The target was a secretion system C-terminal sorting domain-containing protein from an unclassified Dyadobacter.

Target sequence, possibly one domain of the protein: MRGLFAIWLTLFALAGCNKPDMEPDLAVVTYPNPATSVITVYVQNDQQQAYIIRIFGPDAKQVAEQEVGAGIQRTGIKFDLEGKSKGTYQVVVEIGGITLVRTFYKV

Starting nanobody, numbered sequentially like the target: QVQLVESGGGVVQTGDSLMLSCTVSGHLFSTDWLGWFRQTPRKQREFVAAIRVRTSLEIYGNSVKGRFTVSRDNAKNMVYLRMNSLKPEDTAVYFCAVDLRGSSGVDQESKYDYWGQGTQVTVSS

All structures and outcomes below were predicted by computer, and none was measured in an experiment.

## Step 1: R52G

The swap R52G, in the binder's CDR2, ranked far lower than the starting design. R52 had lain against D25, on a target strand, and formed a salt bridge with it. Glycine offered neither charge nor a side chain, and the variant could not be placed reliably on the target, suggesting that this pairing was an anchor. The starting design remained the template, the best design so far and the basis for the next swap.

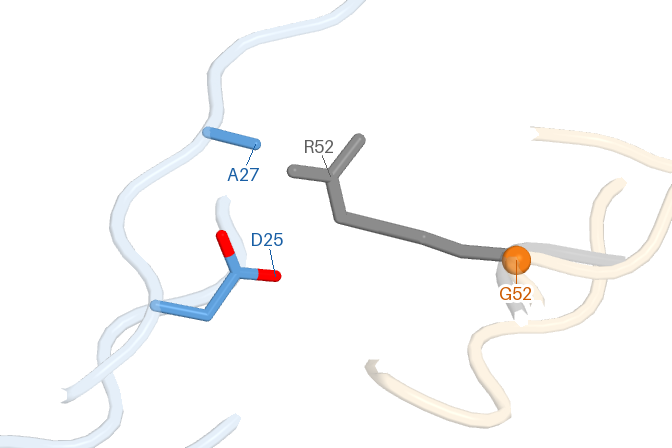
R52G overlaid on the template's pose near target D25 and A27, with the old side chain gray, the new one orange and target residues blue. These views use one predicted model apiece and draw its polar contacts as dashes; the discussion ignores those that don't recur across predictions.

## Step 2: R54K, I59W, Q108S

Together, R54K and I59W in CDR2 and Q108S in CDR3 were computed to be strongly unfavorable. R54 had formed a salt bridge with target D25 and a hydrogen bond to the E23 backbone. I59 had rested on target V29 and Y42, and Q108 had hydrogen-bonded to the target's N33 backbone. No dependable binding mode emerged. Tryptophan may have been too bulky or serine too short, but the effects could not be separated.

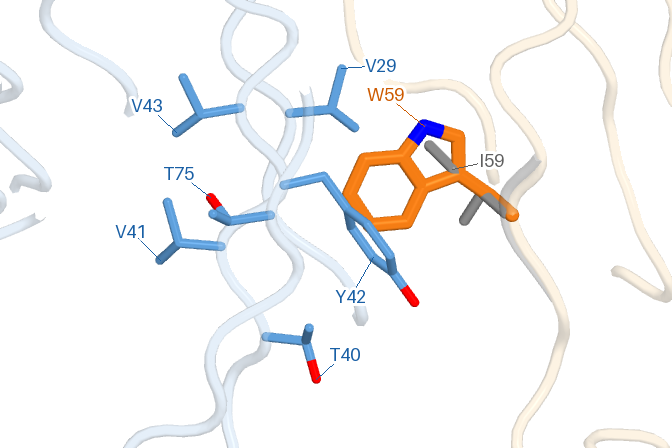
I59W overlaid on the template's pose, with target V29, Y42 and neighboring residues.

## Step 3: S56T

With S56T in CDR2, predicted affinity was higher. Serine and threonine both only grazed target R74, so the contacts did not explain the gain. Threonine keeps the hydroxyl and adds a branching methyl group, which may have steadied the loop. This variant became the template.

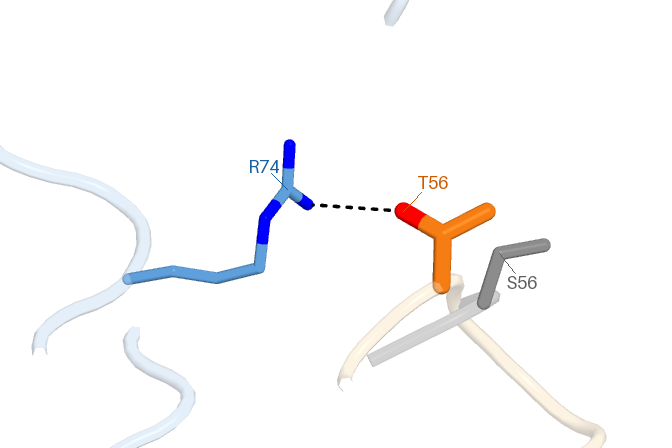
S56T beside target R74.

## Step 4: T55D, L57T, D107N

The combination of T55D, L57T and D107N ranked far lower and had no well-defined position on the target. T55 had touched target D25 and hydrogen-bonded to Q44, while L57 had leaned on Y42. In CDR3, D107 had met target Y31 and hydrogen-bonded to the N33 backbone. An aspartate at 55 could have repelled D25, although the smaller residue at 57 or the lost charge at 107 might also have been responsible.

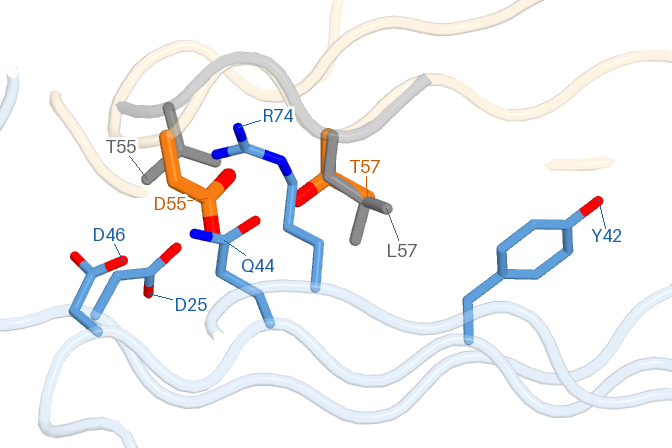
T55D and L57T overlaid on the template's pose, with target D25, Y42, Q44, D46 and R74.

## Step 5: R54K, T55S, E58D

Three CDR2 swaps, R54K, T55S and E58D, were computed to be favorable as a set. K54 stayed against target D25 and touched E23, but lacked arginine's salt bridge and backbone hydrogen bond. S55 gave up threonine's hydrogen bond to Q44 for one to D25, and also made a backbone hydrogen bond with target R74. D58, like glutamate, brushed target Y42, and now approached R74 too. The binder's unchanged L57 also settled against R74.

The shorter side chains may have let the loop sit more closely, though no single swap could be credited. All three entered the template.

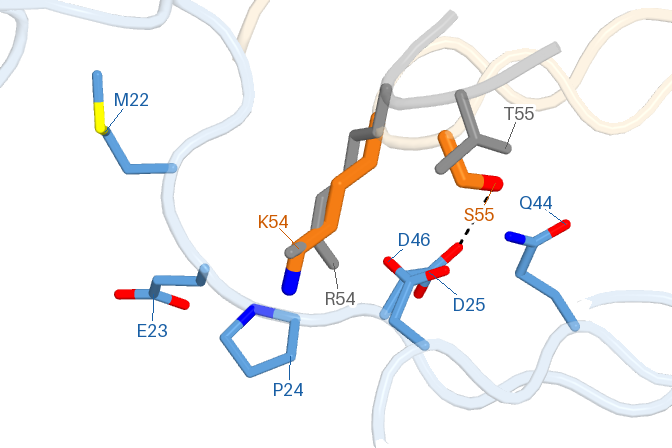
T55S and R54K with target M22 through D25, Q44 and D46.

## Step 6: T56I, D58F, S104I

Predicted affinity fell sharply with T56I, D58F and S104I, and the model could not settle on a complex. All three original residues had been at the fringe of the interface: T56 near target R74, D58 near Y42 and R74, and CDR3's S104 near R102. Replacing small polar groups with larger hydrophobic ones probably suited these arginine neighbors poorly, but the responsible swap was not identified.

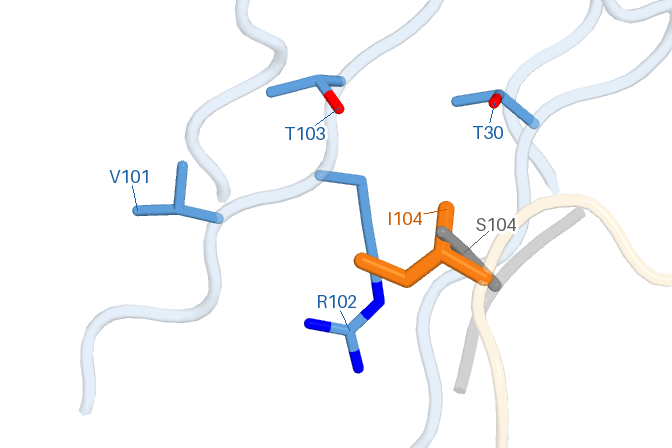
S104I overlaid on the template's pose, with target T30, V101, R102 and T103.

## Step 7: S55M, L57Q, D107V

A variant carrying S55M, L57Q and D107V ranked far below the template. Methionine removed the hydroxyl of S55, which had hydrogen-bonded to target D25. Glutamine put a polar amide where L57 had nestled against target Y42, Q44 and R74. Valine removed the carboxylate beside target Y31 and N33. Any of these could have accounted for the lack of a trustworthy pose.

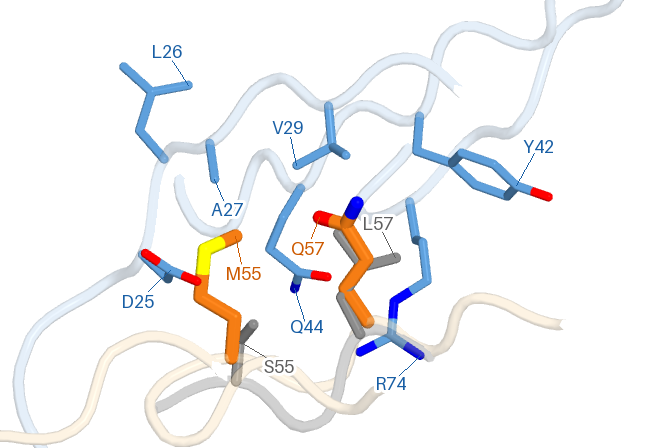
L57Q and S55M overlaid on the template's pose, with target residues including D25, Y42, Q44 and R74.

## Step 8: D107Y

On its own, D107Y was computed to be highly unfavorable. The aspartate had sat against target Y31 while hydrogen-bonding to the backbone of N33, in the adjoining loop. With tyrosine, the binder's placement became uncertain. A large neutral ring was probably a poor substitute for a compact acceptor next to the target backbone.

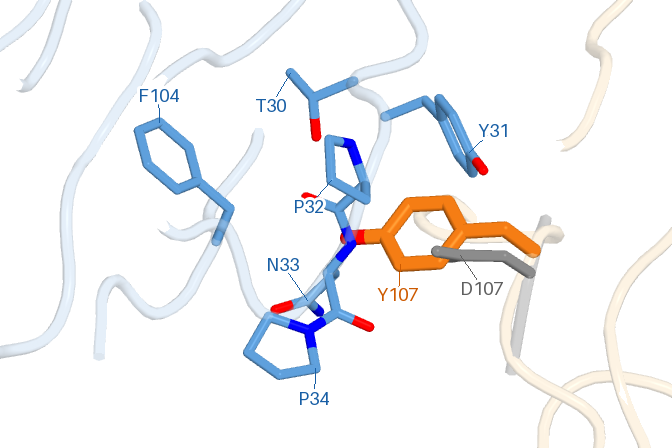
D107Y overlaid on the template's pose, with target T30 through P34 and F104.

## Step 9: D107E

D107E also ranked far lower. Glutamate kept the contact with target Y31 and the hydrogen bond to the N33 backbone, and a potentially repulsive approach between binder K65 and target K78 disappeared. The contacts therefore did not account for the drop. Since the charge was unchanged, the extra methylene may have imposed a less comfortable geometry.

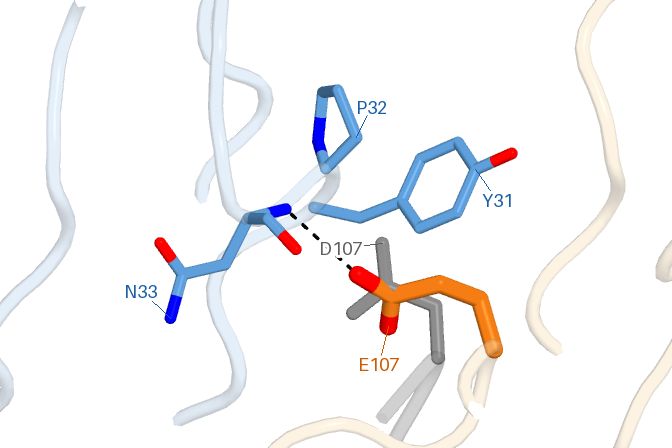
D107E with target Y31, P32 and N33.

## Step 10: D107V

Predicted affinity was much lower with D107V alone, and no reliable complex was obtained. Valine is close to aspartate in size, but its side chain cannot hydrogen-bond to the target's N33 backbone. This swap could by itself have explained step 7. Taken with tyrosine and glutamate, it suggested that the site needed both aspartate's short reach and its polar end.

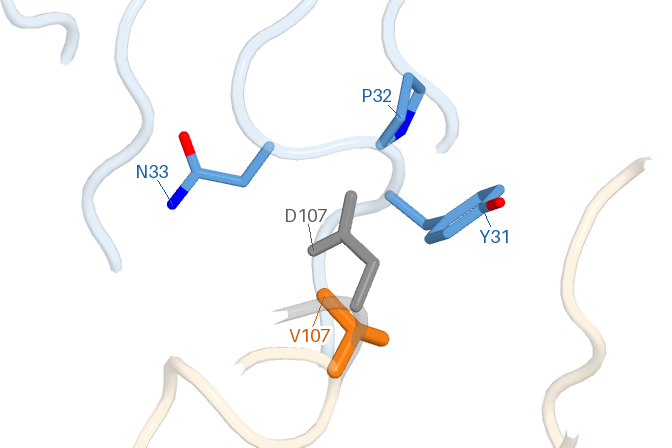
D107V with target Y31, P32 and N33.

## Step 11: V53I

The CDR2 swap V53I ranked higher. Neither valine nor isoleucine made lasting contact with the target, so no direct interaction explained the result. The extra carbon may have improved packing within the binder, supporting the loop between R52 and K54. I53 was carried into the template.

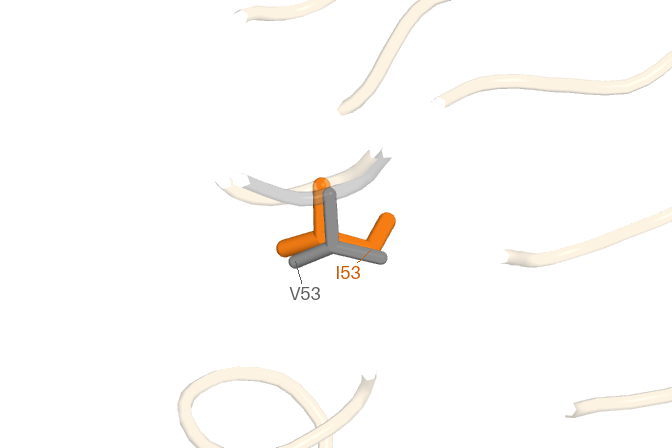
V53I, with no target residue near enough to be drawn.

## Step 12: K54R

Restoring arginine with K54R left predicted affinity essentially unchanged. Lysine had simply rested against target D25, whereas arginine formed salt bridges with E23 and D25 and hydrogen bonds to the backbone of E23 and P24. The richer network brought no net benefit, perhaps because exposed charged groups must give up water to pair. The template kept K54.

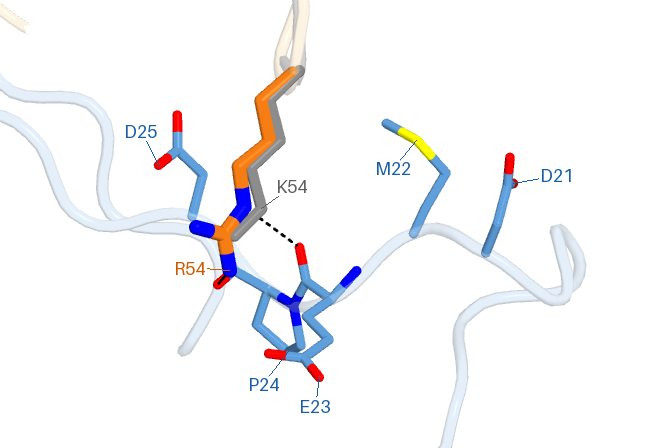
K54R with target D21 through D25.

## Step 13: I59Y

I59Y was computed to be strongly unfavorable. Isoleucine had fitted against target V29, Y31 and Y42, a largely hydrophobic patch on the strands. The tyrosine variant found no convincing pose, probably because its long, rigid ring did not fit the same space. This made the tryptophan in step 2 a more plausible contributor to that result.

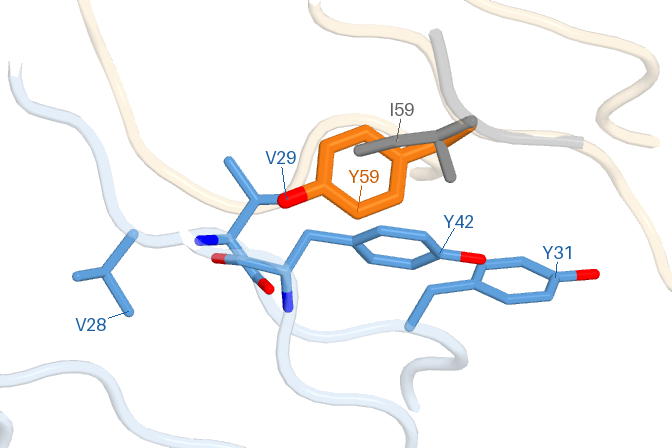
I59Y overlaid on the template's pose, with target V28, V29, Y31 and Y42.

## Step 14: L57Y, V106L, Q108S

Combining L57Y, V106L and Q108S gave a far lower rank and left the binding mode unresolved. L57 had lain against target Y42, Q44 and R74, and CDR3's V106 against V29. Enlarging either could have crowded the interface, while serine may have fallen short of the target N33 backbone that Q108 had reached. The individual effects remained unknown.

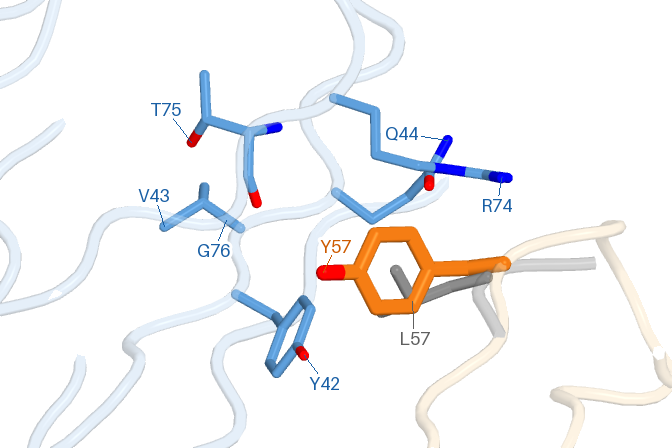
L57Y overlaid on the template's pose, with target Y42 through Q44 and R74 through G76.

## Step 15: V106F

With V106F, predicted affinity was far lower. Phenylalanine kept valine's contact with target V29 and added one with Y31. Elsewhere, however, binder I59 lost touch with V29, and the backbone hydrogen bonds linking binder S55 to target R74 and binder N62 to target Y31 vanished. The ring appeared to act as a wedge, gaining local contact at the expense of the wider fit.

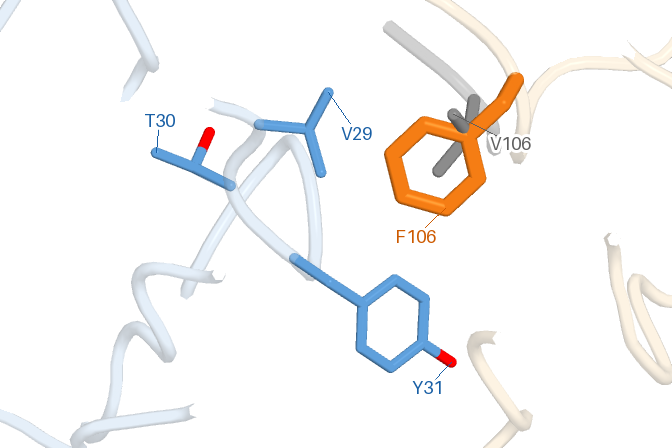
V106F with target V29, T30 and Y31.

## Step 16: R52N

R52N ranked far below the template and could not be positioned with any certainty. Arginine had stretched across target A27 and D25, forming a salt bridge with the latter. Asparagine can donate hydrogen bonds but is short and neutral. As with glycine in step 1, the result pointed to a need for arginine's length, its charge or both.

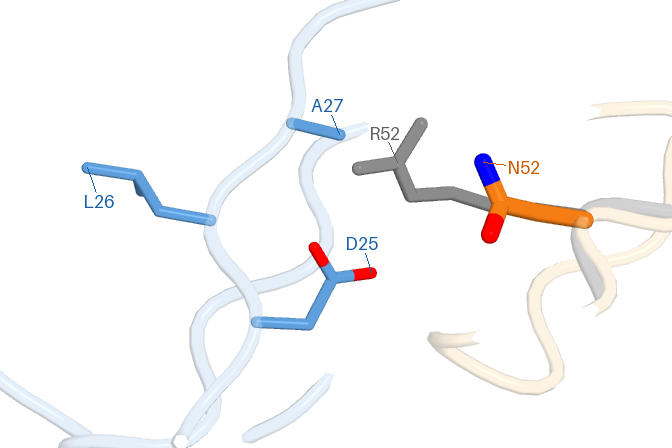
R52N overlaid on the template's pose, with target D25, L26 and A27.

## Step 17: T31D, K54R, D58E

The set T31D, K54R and D58E was computed to be very unfavorable. Binder position 31, in CDR1, stayed clear of the target with either residue. R54 added a salt bridge with target D25, hydrogen bonds to the E23 and P24 backbone, and contact with M22. D58 had formed a salt bridge with target R74 in this template, but E58 only skimmed Y42.

Because K54R alone had been neutral, suspicion fell on the other swaps. The lost salt bridge was a plausible cause, though an indirect effect of T31D could not be excluded.

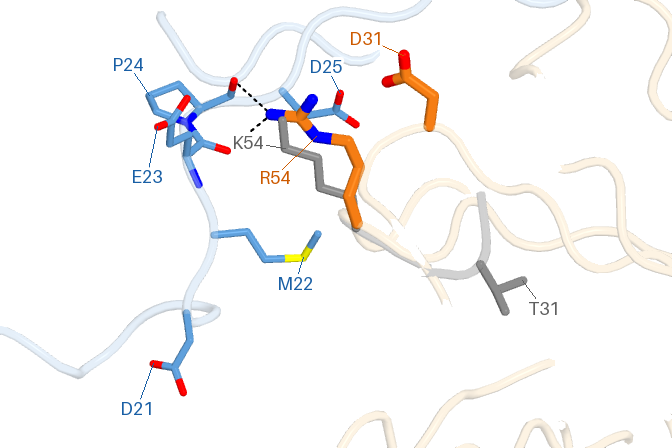
K54R and T31D, with target D21 through D25.

## The resulting design

The best design was the template from step 11, carrying V53I, R54K, T55S, S56T and E58D, all in CDR2. It ranked far higher than the start, and its interface was predicted with moderate confidence.

Final sequence: QVQLVESGGGVVQTGDSLMLSCTVSGHLFSTDWLGWFRQTPRKQREFVAAIRIKSTLDIYGNSVKGRFTVSRDNAKNMVYLRMNSLKPEDTAVYFCAVDLRGSSGVDQESKYDYWGQGTQVTVSS

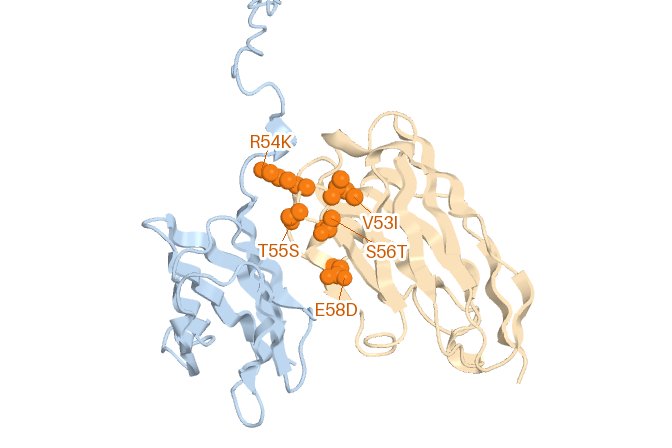
The final complex, with the target pale blue, the binder pale orange and side chains that differ from the start as orange spheres.

## What the predictions favored

Around target D25, the predictions favored a long, positive arginine at binder position 52, while either lysine or arginine served at 54. Small polar residues suited the region around target R74: S55 hydrogen-bonded to both D25 and R74, T56 hydrogen-bonded to R74 in the final model, and D58 supplied a salt bridge. The gains from S55 and D58 were seen only as part of a group. Behind the interface, isoleucine was preferred to valine at 53.

The target's V29, Y31 and Y42 patch was best matched by aliphatic side chains at binder positions 57, 59 and 106, alongside the untested W33 and framework F47 and N62. At the target's N33 backbone, the predictions favored aspartate at 107 over even glutamate, with Q108 providing a neighboring hydrogen bond.

The clearest changes to avoid were short, neutral residues at 52, aromatic rings at 59 or 106, and replacement of D107. Extra contacts alone did not raise predicted affinity, and the gains came from conservative swaps within CDR2.